# Substitutions in a minibinder against a hemerythrin-like protein

The target is a hemerythrin-like domain-containing protein from Hyphomicrobiales.

Target sequence: MNKHMLVKNLAPFSALSSTHGTISGLCDALEAVADSLPGNIDRHSCQCLSETLMPLLKLAQQREERQVFPPLRRKGGAAAMFDRLHQEHFEDLCFAEEASEALGRLARGEEVNTEATGYLLRGLFTTLRRHIVFEKDFLESLQATKS

Starting binder: MKNKKLIELIAELIFNLAMLQSGKIDEFTPEEIKKQYKKFKKEYLKSYEEAEKFGKKFSIAELIKFLKKKLK

Predicted starting complex, target first:
Amino acid sequence: MNKHMLVKNLAPFSALSSTHGTISGLCDALEAVADSLPGNIDRHSCQCLSETLMPLLKLAQQREERQVFPPLRRKGGAAAMFDRLHQEHFEDLCFAEEASEALGRLARGEEVNTEATGYLLRGLFTTLRRHIVFEKDFLESLQATKS
Amino acid sequence: MKNKKLIELIAELIFNLAMLQSGKIDEFTPEEIKKQYKKFKKEYLKSYEEAEKFGKKFSIAELIKFLKKKLK
Repeated sequence: MNKHMLVKNLAPFSALSSTHGTISGLCDALEAVADSLPGNIDRHSCQCLSETLMPLLKLAQQREERQVFPPLRRKGGAAAMFDRLHQEHFEDLCFAEEASEALGRLARGEEVNTEATGYLLRGLFTTLRRHIVFEKDFLESLQATKS
Repeated sequence: MKNKKLIELIAELIFNLAMLQSGKIDEFTPEEIKKQYKKFKKEYLKSYEEAEKFGKKFSIAELIKFLKKKLK
């Protein structure tokens, strides 16, 4: 087959770029909340973030698992790394659930340990940012070695 | 602390969630998505200001449900 088939195979990276943009936006929002602590908390924004974080991250990860990983995984030779990415998706989702609950407490005006809440939020966005950088680098390396 | 950046980030996150939940994200061009987002962002910022000024509440779930119908 010629280069026309290669163009079709670039669709996974379009979906990857989209999910990474979404996750980066989540990270920016988490950082903005963390930076506001212990000061003037925007309770409406905390409520919105607490309600969107889990479903949005889950759907972004599912899009990667369904549209991005399979065509690249079929090329072979990297099964353990794809298993690692899948495990990281699970761990990140568990972490996001804890952050979502903490954001909910902020939104309701509950008394919280703001230092601990800040560490939780920063831990999450740092973890997510590292995940998407690693994921992008790995998947791009597969495309380069394949050609 | 000014929260304008956070408010606009939340608008984008809500829109992206609705797009993903619709199952139709791939049926639109990037230009169509951008146009729809600009309309939604204006409505969200207006709703946010009304909630702050008048104590009015809005349901994120109902907003997402309404937006998904508009995307059909």

All structures and binding outcomes here are computed predictions, not experimental measurements.

## Step 1: I7A

The starting binder is the first reference, the best design so far against which a step is judged. Its I7, in helix 1, only grazes target D42 and S45. Status of I7A: predicted affinity is about that of the reference, which stays in place.

A7 still brushes target S45. The larger side chain apparently contributes little at this edge of the interface.

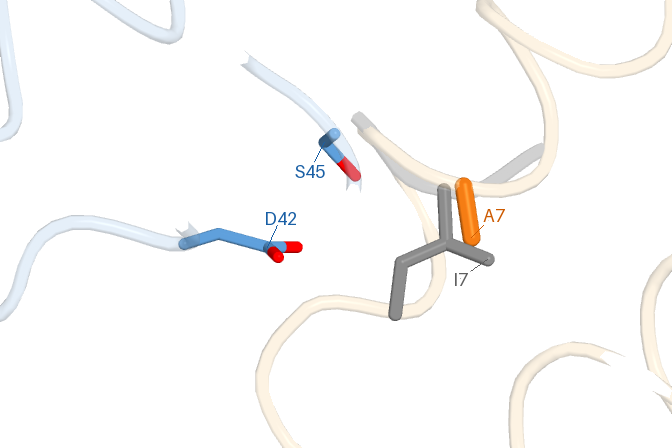
I7A near target D42 and S45, with the old side chain in gray, the new one in orange and target residues in blue. Here and below, any dashes link polar atoms that lie close in one sampled model; the text follows the consensus of the predictions, so the two can differ.

## Step 2: L17V

Binder L17, in helix 1, rests against target T52, P55 and L56. The L17V variant should bind much less tightly than the reference, and is dropped.

V17 keeps target T52 and L56 but misses P55. Binder L13 also loses target G25, and binder I25 loses target R63. Valine is shorter and less suited to a helix, so it probably fills this largely nonpolar patch poorly.

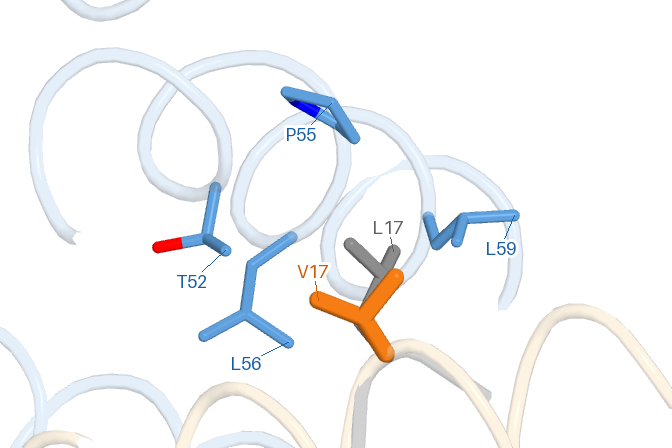
L17V with target T52, P55, L56 and L59.

## Step 3: E52D

Binder E52, in helix 2, lies close to target D42, another negative charge. So, E52D versus the reference: the two are predicted to bind about equally, and E52 stays.

The shorter D52 is clear of target D42 and just touches H44. That suggests the original repulsion costs little.

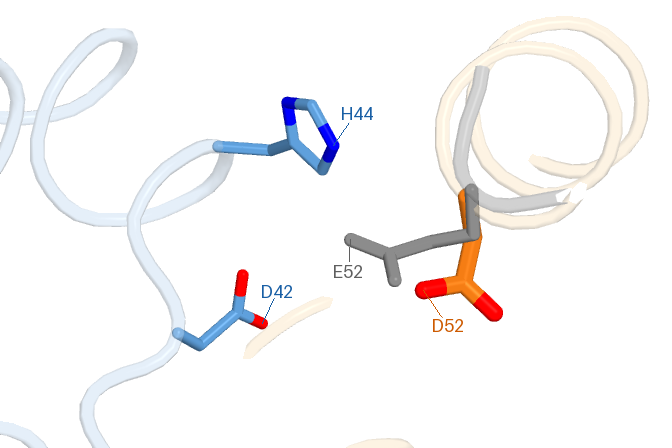
E52D with target D42 and H44.

## Step 4: I14F

Binder I14, in helix 1, makes only glancing contact with target T52. In the prediction, I14F looks like a far worse binder than the reference, and is set aside.

F14 packs against both target C48 and T52, so the contacts alone do not explain the loss. The rigid ring may crowd the helices where they meet.

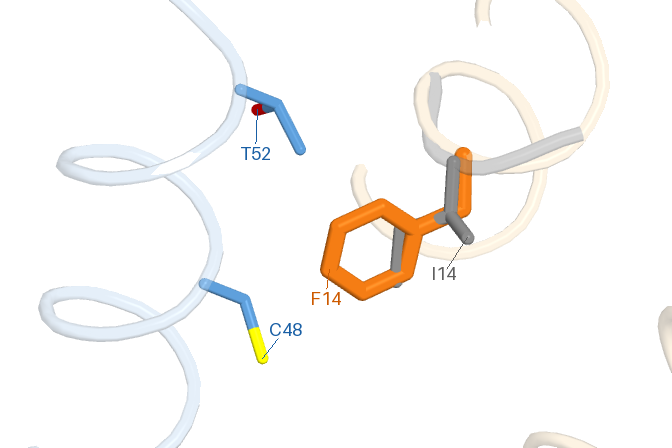
I14F with target C48 and T52.

## Step 5: F58V

Binder F58, in the loop before helix 3, has no consistent contact with the target. Status of F58V: predicted affinity improves, and this variant becomes the reference.

V58 packs against target C48 and makes a backbone hydrogen bond to target Q47. Binder Y44 now also reaches target C48, and binder K57 reaches target Q47. A smaller side chain probably lets the loop settle against the target helix, bringing its neighbours along.

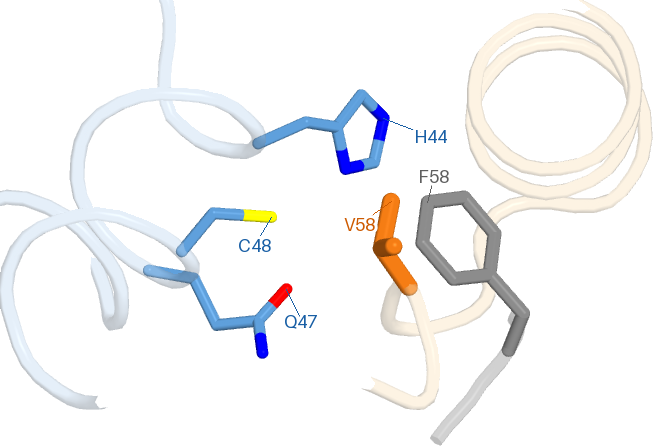
F58V with target H44, Q47 and C48.

## Step 6: A51L

Binder A51, in helix 2, sits against target H44. The A51L variant is expected to bind less tightly than the reference, and is not kept.

L51 finds no lasting contact. Binder Y44, Y48 and K57 also lose their packing against target C48, D42 and Q47, respectively. Alanine likely permits a close approach that leucine obstructs.

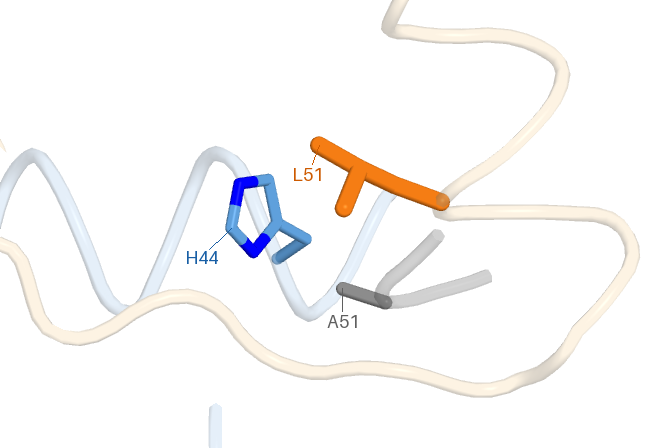
A51L with target H44.

## Step 7: T29I

Binder T29, in the loop after helix 1, has no regular partner on the target. So, T29I versus the reference: the variant is predicted to bind far more weakly, and T29 stays.

The variant cannot be placed on the target with confidence, and no direct contact accounts for this. Threonine often caps the start of a helix through its hydroxyl, so isoleucine may disturb the binder's own structure.

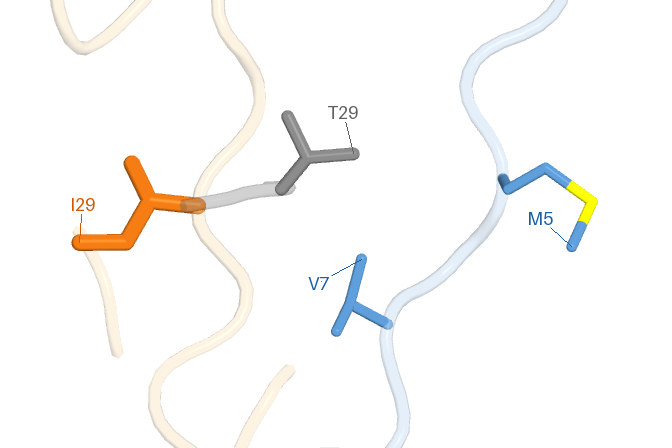
T29I laid onto the earlier design's pose, with target M5 and V7.

## Step 8: I25K

Binder I25, in the same loop, lies against target R63. As modelled, I25K looks like a worse binder than the reference, and is discarded.

K25 holds no stable contact, and the salt bridge from binder D26 to target R63 disappears. Farther away, binder Y44 loses target C48, and binder V58 loses its hydrogen bond to target Q47. A positive charge beside the arginine plausibly pushes the loop away and shifts the binder.

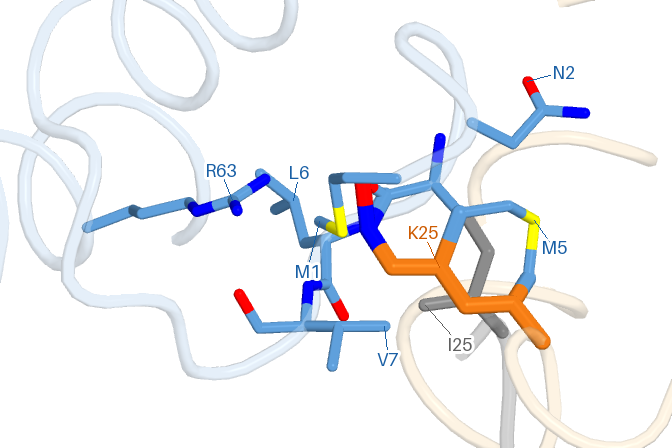
I25K with the old binder laid onto the new pose, showing target M1, N2, M5, L6, V7 and R63.

## Step 9: V58T

Binder V58 packs against target C48 and hydrogen-bonds through its backbone to target Q47. Status of V58T: computed affinity is essentially retained, and the reference keeps V58.

T58 preserves both interactions. Threonine has nearly the shape of valine, so compact size seems to matter more here than being strictly nonpolar.

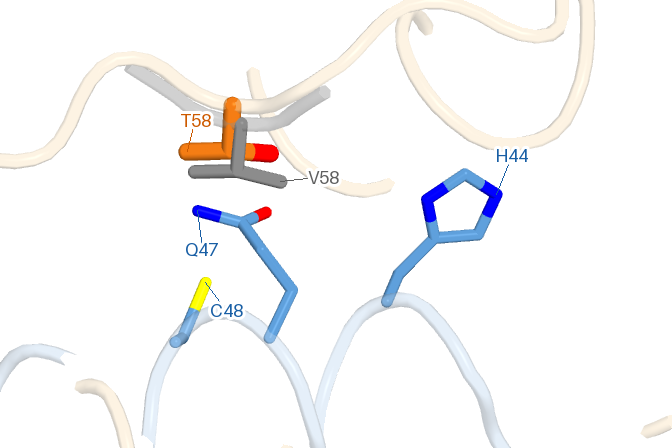
V58T with target H44, Q47 and C48.

## Step 10: I7E

Binder I7 lies at the rim, in light contact with target D42 and S45. The I7E variant should bind about as well as the reference, which is unchanged.

E7 brings a like charge near target D42, and binder Y44 loses target C48, with no clear predicted cost. Together with I7A, this suggests a tolerant position.

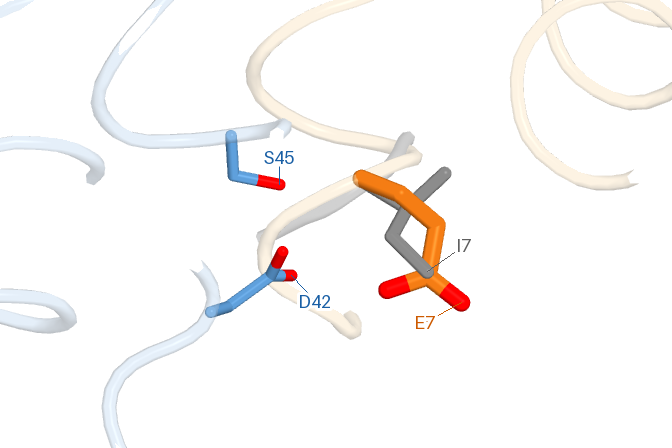
I7E with target D42 and S45.

## Step 11: I10V

Binder I10, in helix 1, nestles against target S45, C48 and L49. So, I10V versus the reference: the variant is predicted to bind more weakly, and is not adopted.

V10 touches the same residues, but binder V58 loses its packing on target C48. Removing one carbon probably loosens the fit around that cysteine, even though position 10 keeps its partners.

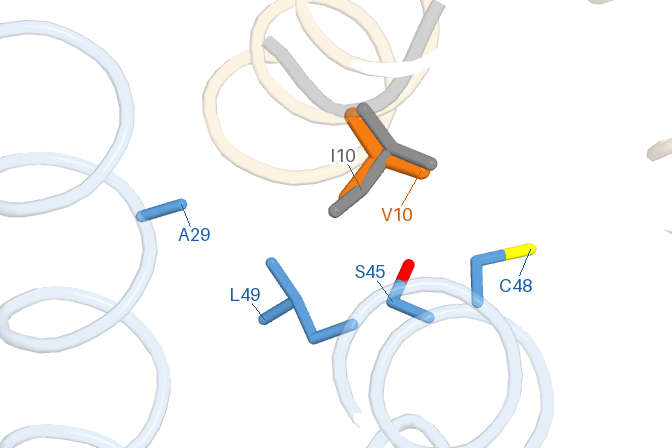
I10V with target A29, S45, C48 and L49.

## Step 12: L13E

Binder L13, in the middle of helix 1, packs against target G25, L26 and L56. By prediction, L13E looks like a much worse binder than the reference, so L13 stays.

No reliable bound arrangement emerges. Burying a carboxylate among leucines would strip away its water without supplying a partner, which is the likely problem.

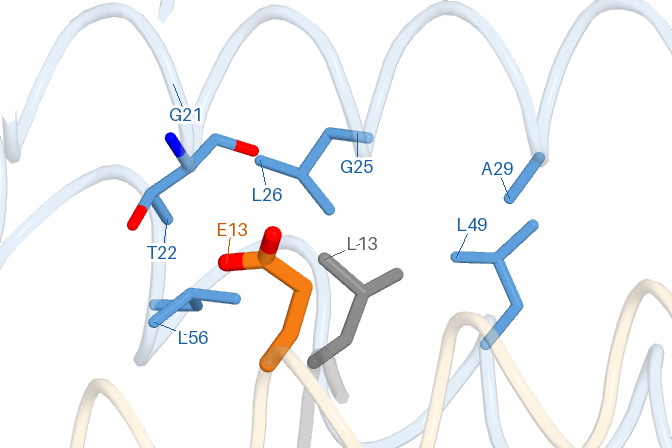
L13E laid onto the earlier design's pose, with target G21, T22, G25, L26, A29, L49 and L56.

## Step 13: L9R

Binder L9, in helix 1, leans on target D28 and A29. Status of L9R: modelled affinity improves, and the variant, which also carries F58V, becomes the reference.

R9 forms a salt bridge with target D28 and packs against G25 and A29, while binder L6 loses target V33. Arginine seems to suit this mixed surface: its stem supplies packing, and its positive tip pairs with an acid that leucine could only touch.

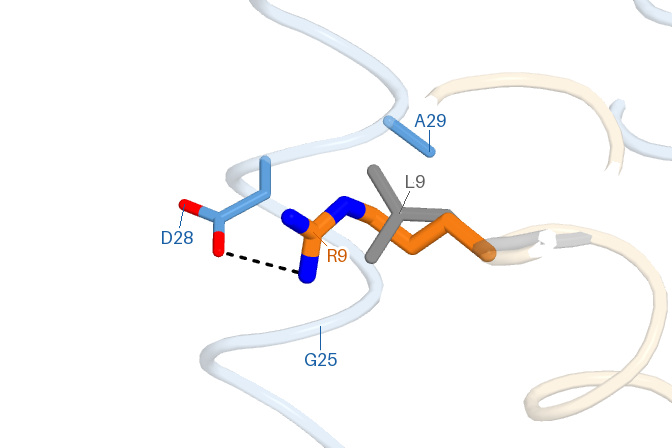
L9R with target G25, D28 and A29.

## Step 14: K56E

Binder K56, in the loop before helix 3, has a backbone hydrogen bond with target H44. The K56E variant is expected to bind far less tightly than the reference, and is dropped.

E56 only skims target H44. Binder Y44 loses target C48 and binder K57 loses target Q47, although binder I10 gains packing on target S45. A backbone bond need not depend on the side chain, so the charge reversal may act indirectly, by repositioning the loop.

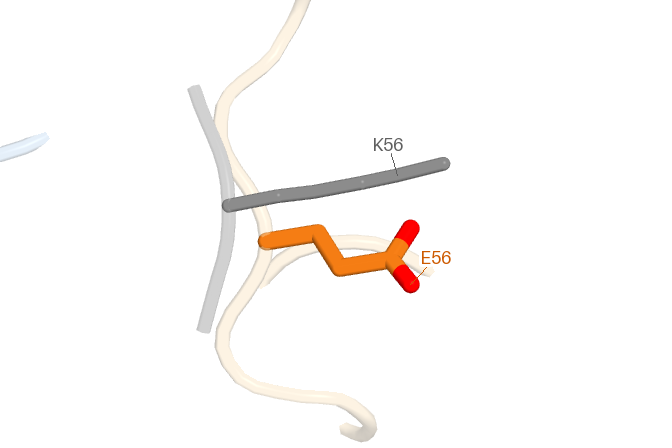
Close-up of K56E, with no target residue near enough to be drawn.

## Step 15: I25V

In the current reference, binder I25 only brushes target R63. So, I25V versus the reference: predicted binding is about the same, and I25 stays.

V25 makes the same light contact. Set beside I25K, this suggests that a modest nonpolar side chain suffices, whereas a long positive one is disruptive.

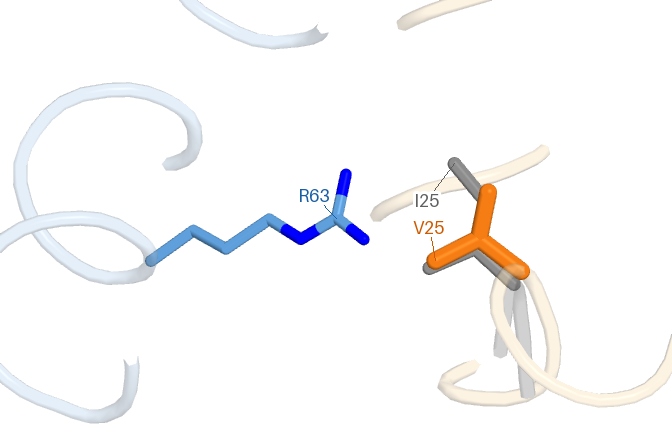
I25V with target R63.

## Step 16: E52L

Binder E52 now just reaches target H44. In the prediction, E52L looks like a worse binder than the reference, and is not carried forward.

L52 has no persistent contact. Binder V58 loses both its hydrogen bond to target Q47 and its packing on C48, while binder L6 regains target V33. Since aspartate is tolerated in step 3, a polar or acidic residue here may help keep the nearby loop in position.

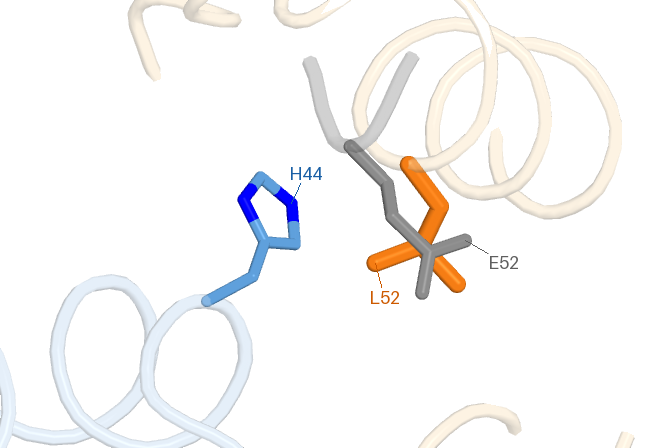
E52L with target H44.

## Step 17: L13Y

Binder L13 still occupies the patch formed by target G25, L26 and L56. Status of L13Y: predicted affinity falls far below that of the reference, which stands.

As with glutamate, the binding pose is uncertain. Tyrosine is probably too bulky, and its hydroxyl is ill suited to burial. Both results point to a snug, nonpolar site.

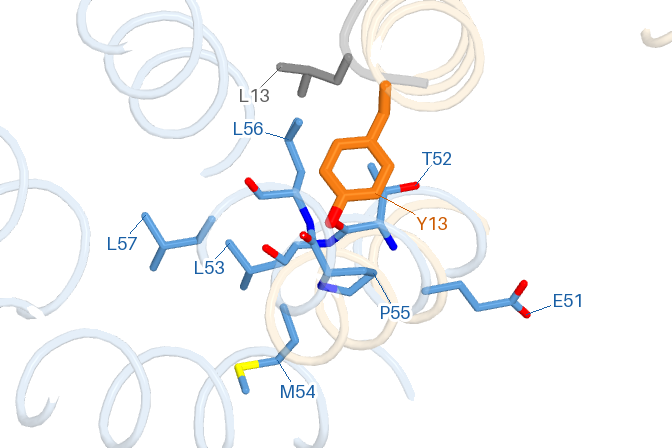
L13Y laid onto the earlier design's pose, with target E51, T52, L53, M54, P55, L56 and L57.

## The final design: F58V+L9R

The best design overall is F58V+L9R. It is predicted to bind better than the starting binder, with a confidently modelled interface.

Final binder: MKNKKLIERIAELIFNLAMLQSGKIDEFTPEEIKKQYKKFKKEYLKSYEEAEKFGKKVSIAELIKFLKKKLK

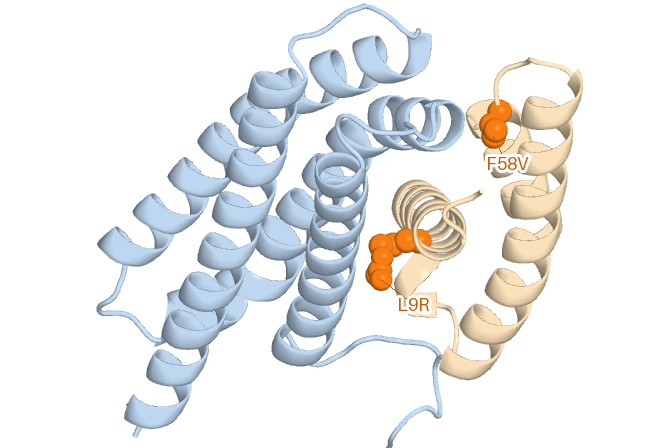
The final complex, with the target in pale blue, the binder in pale orange and the side chains changed by F58V+L9R as orange spheres.

## What this target wants from a binder

The predictions favor closely fitted aliphatic side chains along binder helix 1: I10 against target C48 and L49, L13 against target G25, L26 and L56, I14 against target C48, and L17 against target P55 and L56. Beside this core, they favor arginine at binder position 9, paired with target D28. In the loop, they favor valine or threonine at binder position 58, against target Q47 and C48, along with K56 and a small A51 near target H44.

Other modelled contacts are not tested by substitution. These include packing by binder L6, L20, Y44, K57 and I60, hydrogen bonds from binder N16 and Y48 to target T22 and D42, respectively, and the links from binder D26 to target R63 and Q67.

Binder position 7 appears tolerant, while 25 accepts valine and 52 accepts aspartate. The predictions disfavor shortening binder I10 or L17, aromatic bulk at 13, 14 or 58, negative charge at 13 or 56, lysine at 25, and leucine at 51 or 52. They also favor keeping binder T29, despite its lack of a steady target contact.